A binder for this site on a bacterial Smr domain-containing protein faces a mixed surface. Lysines and asparagines, which need polar partners once water is displaced, lie close to leucines, a proline and a tyrosine-bearing loop, which offer nonpolar area to cover. The binder here is a nanobody.

Target: MKSLDLHGISHESAKVLVVTFIDSNLDKLPIEIITGNSNYMKKIVLDIVNKYDLKASPKNYYNLGCLVINN

Starting nanobody: QVQLQESGGGLVQAGGSLRLSCAASGSLFRMYDVDWDRQAPGKQRELVATIQADGSTNYADSVKGRFTISRDNAKNTVYLQMNSLKPEDTAVYYCNAIGFEEGRGLRDYWGQGTQVTVSS

Here is the predicted structure of the unmutated complex.
């Protein structure tokens, strides 16, 4: 499973990286995006995933800082 | 469905205290990660404090020792106790919540903000 880690990445850079990552891996789902503890970073990812008509789910029930993106 | 309402903002003198509340309407607030962010005019939005579903907390360095985030699950409310307030704490404070809802997936909810003004 391909993984993108957003720790230490600015919010503006994250928007570009997430789009690029999803575009490059649409034929290789599921993929993983690591956001860390910031709800603002999670929101950036969720908004982009929704635009691709994809689903995000937490890798762990109590760890929302790692999201799995799938059809 | 969760809806968030902030309250408790206002005008306070430096050195004073305020307690912000973030009340949720709905179930399962205890399963959500809740953040307080703030944004001052001309500045970027910054994380102030977080309380995760497991009860873990984290604070921005600028507020450590002065602010305390807490959760009252019986009232579906998260609080931000702000002590020893400084003029640089002046901002609009926002609560927000992200959680997993069985049958609905990840859901996010964003409050509309409450103004905190600290006069010198």
């Amino acid at each position: 499973m391909k993984s993108l880690d957003l720790h230490g990445i600015s919010h503006e850079s994250a928007k570009v990286l997430v789009v690029t990552f999803i575009d490059s891996n649409l034929d290789k789902l599921p993929i993983e995006i690591i956001t860390g503890n910031s709800n603002y970073m999670k929101k950036i990812v969720l908004d982009i995933v929704n635009k691709y008509d994809l689903k995000a789910s937490p890798k762990n029930y109590y760890n929302l800082g790692c999201l799995v993106i799938n059809n | 469905q969760v809806q968030l309402q902030e309250s408790g903002g206002g005008l306070v003198q430096a050195g004073g205290s305020l307690r912000l509340s973030c009340a949720a309407s709905g179930s399962l607030f205890r399963m959500y990660d809740v953040d307080w962010d703030r944004q001052a005019p001309g500045k970027q939005r910054e994380l102030v404090a977080t309380i995760q579903a497991d009860g873990s907390t984290n604070y921005a360095d600028s507020v450590k020792g002065r602010f305390t985030i807490s959760r009252d699950n019986a009232k579906n409310t998260v609080y931000l106790q702000m002590n020893s307030l400084k003029p640089e704490d002046t901002a609009v404070y926002y609560c927000n919540a992200i959680g997993f809802e069985e049958g609905r997936g990840l859901r996010d909810y964003w409050g509309q903000g409450t103004q905190v003004t600290v006069s010198s």

Residues are numbered sequentially along each chain, not by an antibody scheme. All structures and outcomes are computed predictions, untested by experiment. Each step starts from the best design so far and is compared with it, and only improvements are carried forward.

The first step is Asp35Trp in the nanobody's CDR1, where the aspartate rests against target Asn39 and hydrogen-bonds to its backbone. The variant is predicted to bind more weakly. It has no reliable bound arrangement, perhaps because an indole is too large for this polar spot.

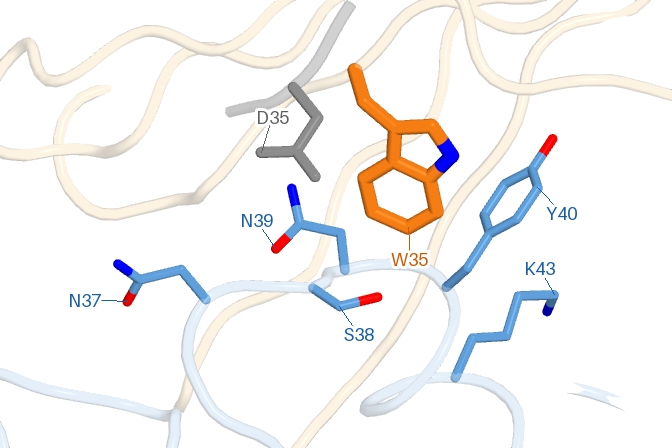
Asp35Trp near target Asn39, Tyr40 and Lys43, with the old side chain gray, the new one orange and target residues blue. Only one of the repeated predictions is pictured each time, with dashes for its possible hydrogen bonds; only those that persist from model to model count as bonds in the text.

Asp33Asn alters a CDR1 residue that forms a salt bridge with target Lys42, touches Leu64 and makes a backbone hydrogen bond to Asn39. By the model, binding becomes less likely, and the placement is uncertain. Asparagine keeps the shape but is neutral, suggesting that negative charge matters here.

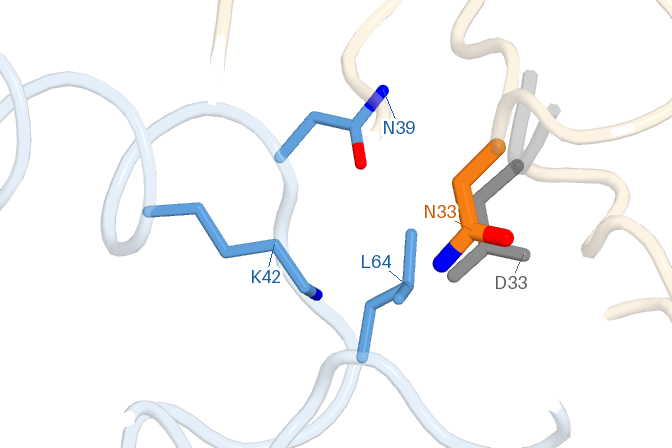
Asp33Asn beside target Asn39, Lys42 and Leu64.

Ile98Gln and Leu106Trp come together in CDR3. The isoleucine lies against target Asn39 and Lys42, and the leucine covers Leu46, Ala56, Pro58 and Leu67. Predicted binding is weaker, with no well-defined complex. Either added polarity at 98 or added bulk at 106 could be responsible.

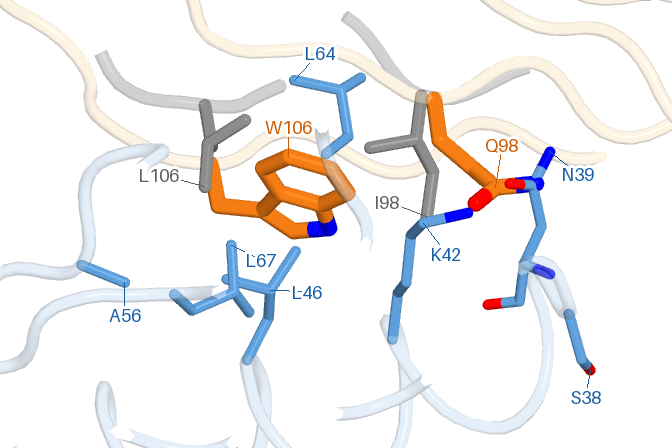
Ile98Gln and Leu106Trp, overlaid on the earlier pose, near target Asn39, Lys42, Leu46 and Ala56.

The same packing residues next receive Ile98Leu and Leu106Arg. The model finds this variant less likely to bind and cannot place it reliably. A charge on the nonpolar patch is a plausible cost, though the two effects are not separated.

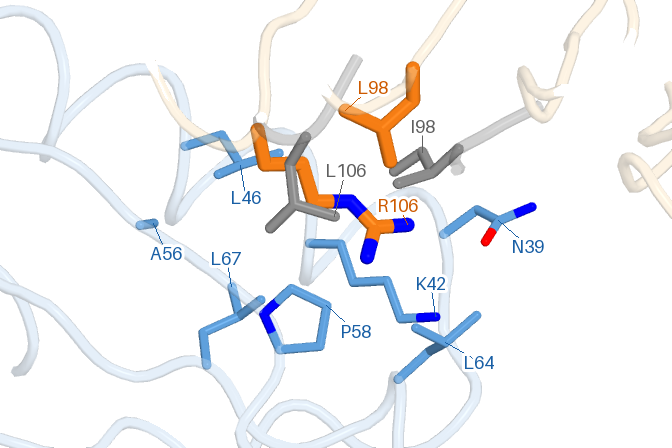
Ile98Leu and Leu106Arg among target Lys42, Leu46, Pro58 and Leu67.

Another step pairs Ile98Leu, over target Asn39 and Lys42, with Ala53Ser in CDR2, where alanine has no lasting contact. Weaker binding is predicted, without a settled geometry. Position 98 may prefer isoleucine's branching, but the serine could also contribute.

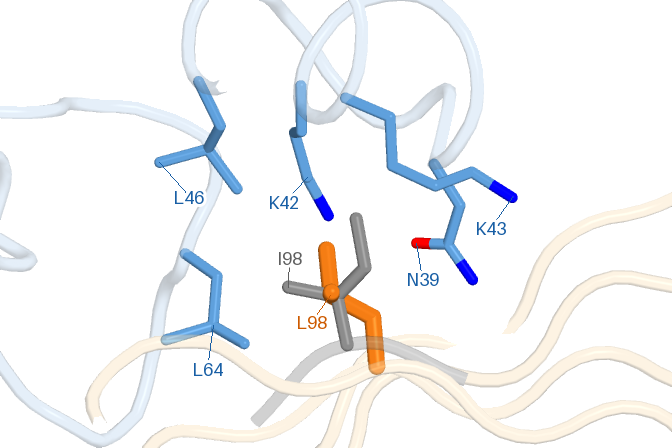
Ile98Leu near target Asn39, Lys42 and Lys43.

Asp33Glu and Asp35Gly change both CDR1 acids that meet target Asn39, including the partner of Lys42. The variant is predicted to bind about as tightly and is not kept. Glu33 hydrogen-bonds to target Asn39 and touches Leu64 without the salt bridge, while Gly35 makes no stable contact. New hydrogen bonds from the CDR3 backbone to target Lys55 and Ala56 may offset the losses.

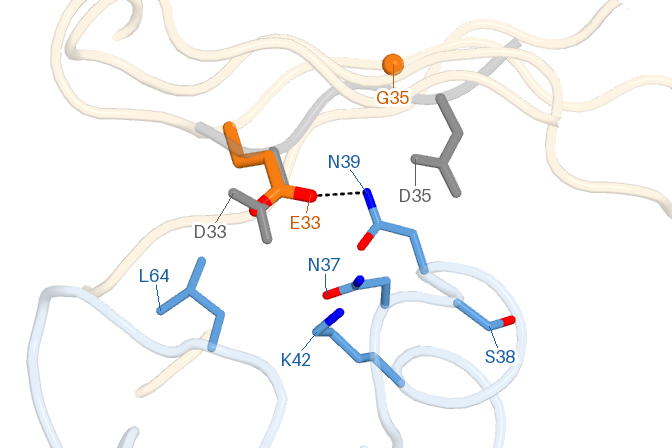
Asp33Glu and Asp35Gly beside target Asn39, Lys42 and Leu64.

Asp108Arg reverses the charge of a CDR3 residue that is salt-bridged to target Lys43. The nanobody is less likely to bind, by the model. No dependable complex emerges, but repulsion between arginine and lysine is a reasonable explanation.

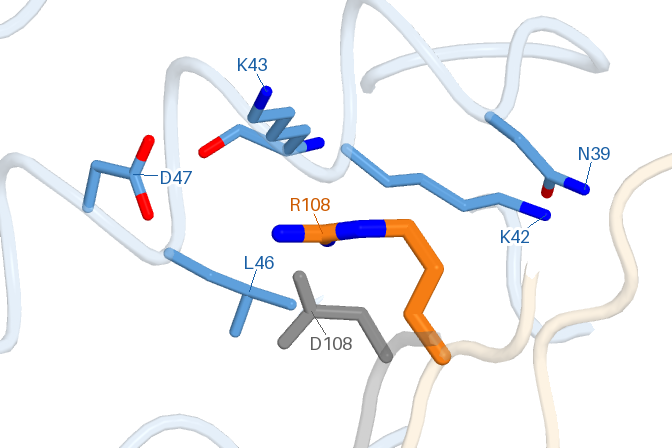
Asp108Arg near target Lys43, Leu46 and Asp47.

Asp35His replaces the acid bonded to the backbone of target Asn39, while Thr50Ser trims a CDR2 residue that grazes target Asn37. Predicted binding weakens, and the arrangement is uncertain. As with tryptophan, a ring at 35 may crowd the site, though the serine's share is unknown.

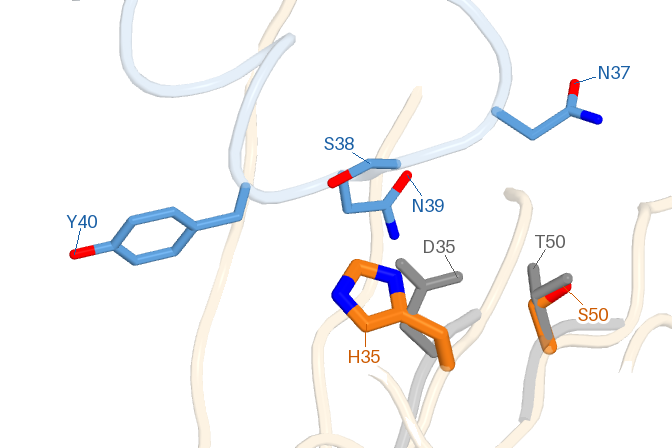
Asp35His and Thr50Ser, overlaid on the earlier pose, near target Asn37 and Asn39.

Phe100Gln replaces a CDR3 ring that leans on target Pro58 and Tyr61. Binding is expected to weaken, and the orientation is unresolved. Glutamine is probably a poor substitute for an aromatic face against these rings.

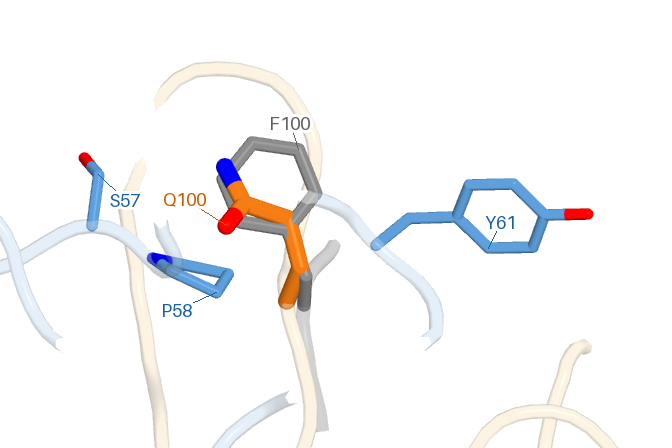
Phe100Gln beside target Ser57, Pro58 and Tyr61.

Ile98Tyr changes only the side chain lying on target Asn39 and Lys42. The variant is predicted to bind more weakly and finds no clear seat. The ring may be too large for the space that isoleucine fills.

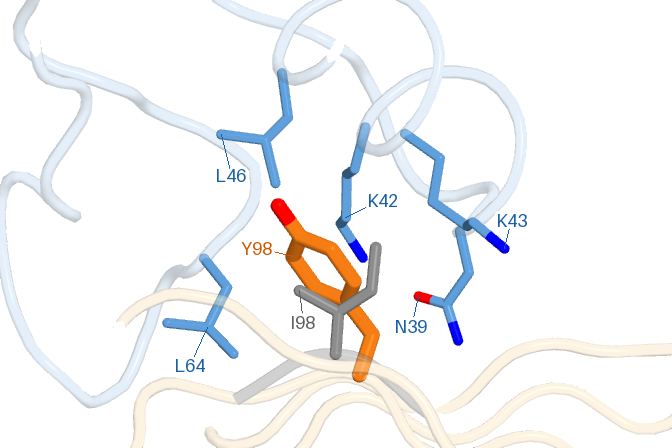
Ile98Tyr near target Asn39, Lys42 and Lys43.

Met31Leu alters a CDR1 residue with no persistent target contact. Predicted binding is essentially unchanged, and methionine stays. Leucine does not engage the target either, which probably explains the indifference.

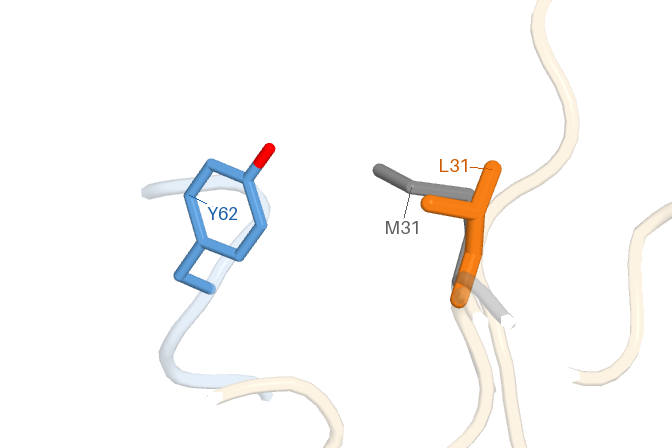
Met31Leu with target Tyr62.

Ala53Met lengthens a CDR2 side chain that has no steady partner. The nanobody is predicted to bind far more tightly and becomes the best design so far. Methionine lies against target Tyr61 and Tyr62, and its flexible, nonpolar chain probably helps by covering aromatic surface beyond the reach of alanine or serine. The whole nanobody also shifts: its Tyr32 meets target Leu64, its Asp35 gains a salt bridge to Lys43, and its Arg45 leaves Tyr40.

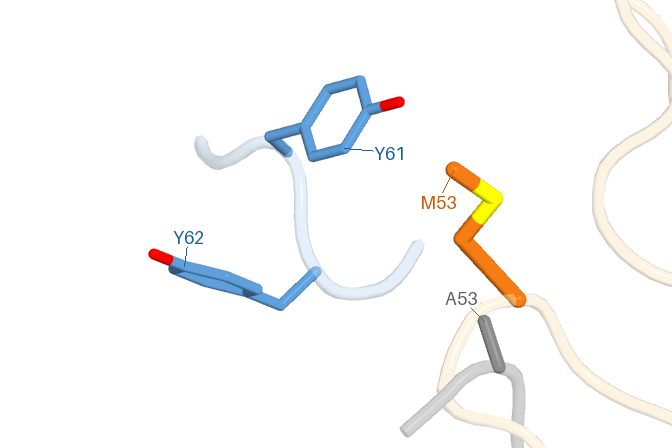
Ala53Met beside target Tyr61 and Tyr62.

Gly103Ala and Leu106Ile follow in CDR3. The glycine's backbone now hydrogen-bonds to target Lys55, while the leucine covers Leu46, Ala56, Ser57, Pro58 and Leu64 and pairs backbone to backbone with Ala56. By the model, binding is far less likely. Both hydrogen bonds vanish, along with that contact to Leu64. Either mutation could have disturbed the loop's fit along the target strand.

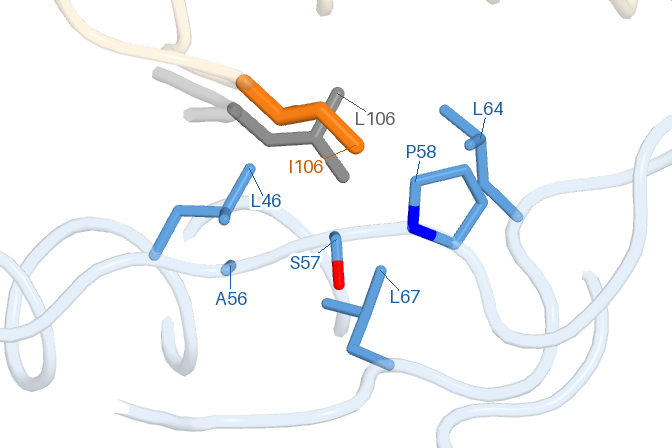
Leu106Ile among target Leu46, Ala56, Pro58 and Leu64.

Asp108Tyr replaces an acid that now rests on target Lys43 without a salt bridge. Much weaker binding is predicted. Tyrosine touches the same lysine, but the nanobody shifts, losing the links from its Tyr32 to target Leu64 and from its Asp35 to Lys43. The cost may lie in this return toward the starting contacts.

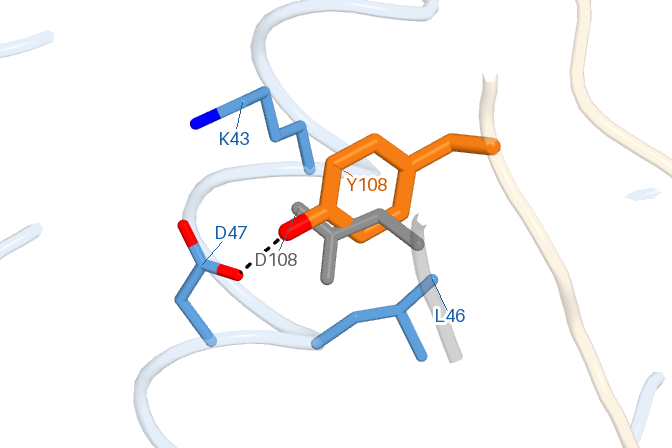
Asp108Tyr near target Lys43, Leu46 and Asp47.

Arg107Gln changes a CDR3 residue hydrogen-bonded to target Asn50. This variant is predicted to bind more tightly and is carried forward. Glutamine keeps the bond, so the contacts do not explain the gain, though shedding positive charge near a lysine-rich surface may help.

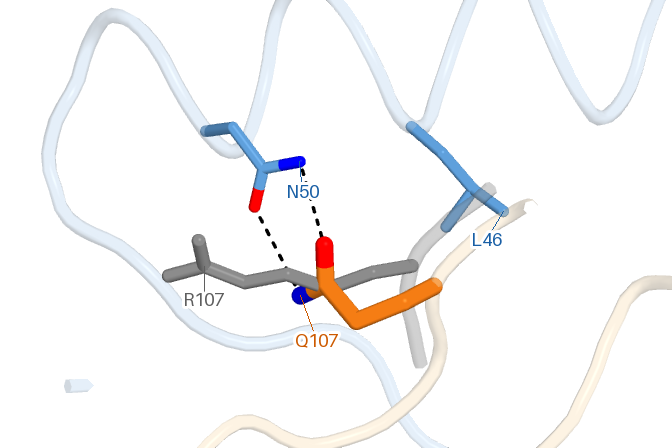
Arg107Gln beside target Leu46 and Asn50.

Gln52His in CDR2 comes with Gly105Ala in CDR3. The glutamine hydrogen-bonds to the backbone of target Asn37, and the glycine just brushes Ala56. The model makes this variant less likely to bind. Histidine keeps the bond and adds packing on Asn37. Alanine meets target Lys55, which loses its hydrogen bond to the nanobody's Gly103, a possible source of the penalty.

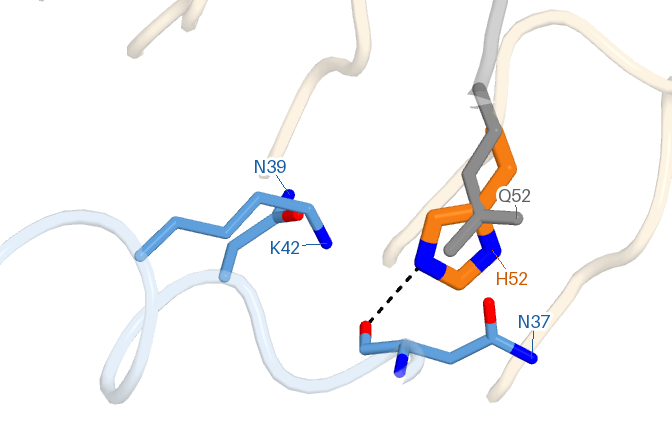
Gln52His near target Asn37, Asn39 and Lys42.

Leu28Gly, at a CDR1 position with no regular target contact, is combined with Asp108Tyr, where the acid still lies on target Lys43. Tighter binding is predicted, and both are kept. Gly28 makes no contact, and Tyr108 rests on Lys43, which loses its polar links to the nanobody's Asp35 and Asn96. The bond from Gln52 to target Asn37 also goes, so the contacts offer little explanation. Since tyrosine alone fares badly in the earlier design, its effect may depend on Gly28, Gln107 or both.

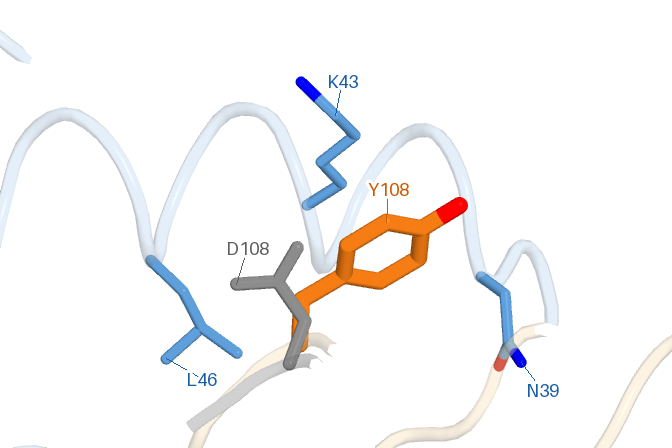
Asp108Tyr near target Asn39, Lys43 and Leu46.

Gly105Ala now comes alone, at the glycine skimming target Ala56. The nanobody is predicted to bind far more weakly. Again alanine presses on target Lys55 and the hydrogen bond from the nanobody's Gly103 disappears, suggesting that one methyl group is enough to unseat this turn.

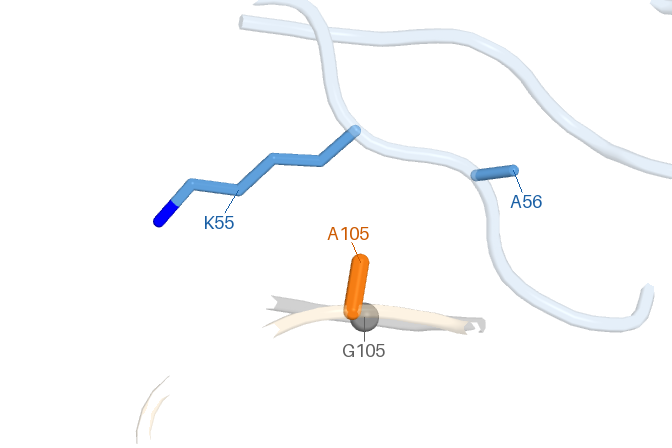
Gly105Ala beside target Lys55 and Ala56.

Gln52His is next paired with Asn96Asp in CDR3. The glutamine lies against target Asn37, and the asparagine only grazes Asn39. Binding is more likely, by the model, and both mutations stay. His52 keeps the packing on Asn37, while Asp96 forms a salt bridge with target Lys43 and the nanobody's Asp35 regains its own. Charge pairing is the likelier reason, although neither mutation is tested alone.

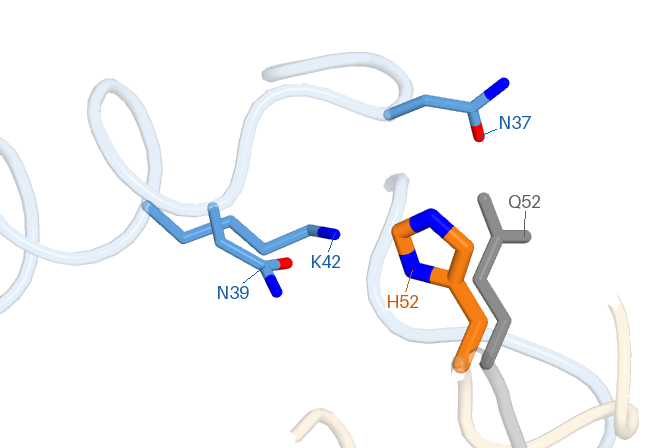
Gln52His beside target Asn37, Asn39 and Lys42.

This design is the best overall. It carries Leu28Gly, Gln52His, Ala53Met, Asn96Asp, Arg107Gln and Asp108Tyr, has a confidently modelled interface, and is predicted to bind far more tightly than the starting nanobody.

Final nanobody: QVQLQESGGGLVQAGGSLRLSCAASGSGFRMYDVDWDRQAPGKQRELVATIHMDGSTNYADSVKGRFTISRDNAKNTVYLQMNSLKPEDTAVYYCDAIGFEEGRGLQYYWGQGTQVTVSS

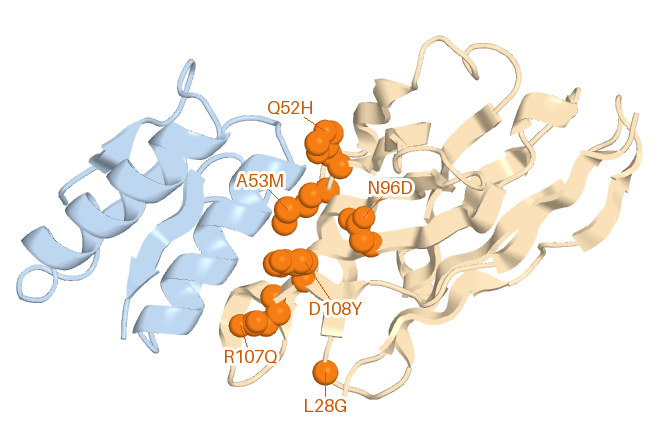
The final complex, with the target pale blue, the nanobody pale orange and side chains that differ from the start as orange spheres.

The predictions favor acids facing the target's helical lysines, with binder Asp33 at Lys42 and binder Asp35 and Asp96 at Lys43. They also favor well-fitted nonpolar side chains: methionine at 53 on the target's Tyr62 loop, isoleucine at 98 against the helix, and leucine at 106 over Leu46 and Pro58. Glycines at 103 and 105 appear to let CDR3 hydrogen-bond along the target strand, and neutral glutamine at 107 suits target Asn50. Tyrosine at 108 reaches target Lys43, Leu46 and Asp47, but is favored only in combination. The changes to avoid, by the model, are rings at 35 or 98, loss of charge at 33, positive charge at 108, added bulk at 105 and, at least in the starting pose, loss of the aromatic ring at 100.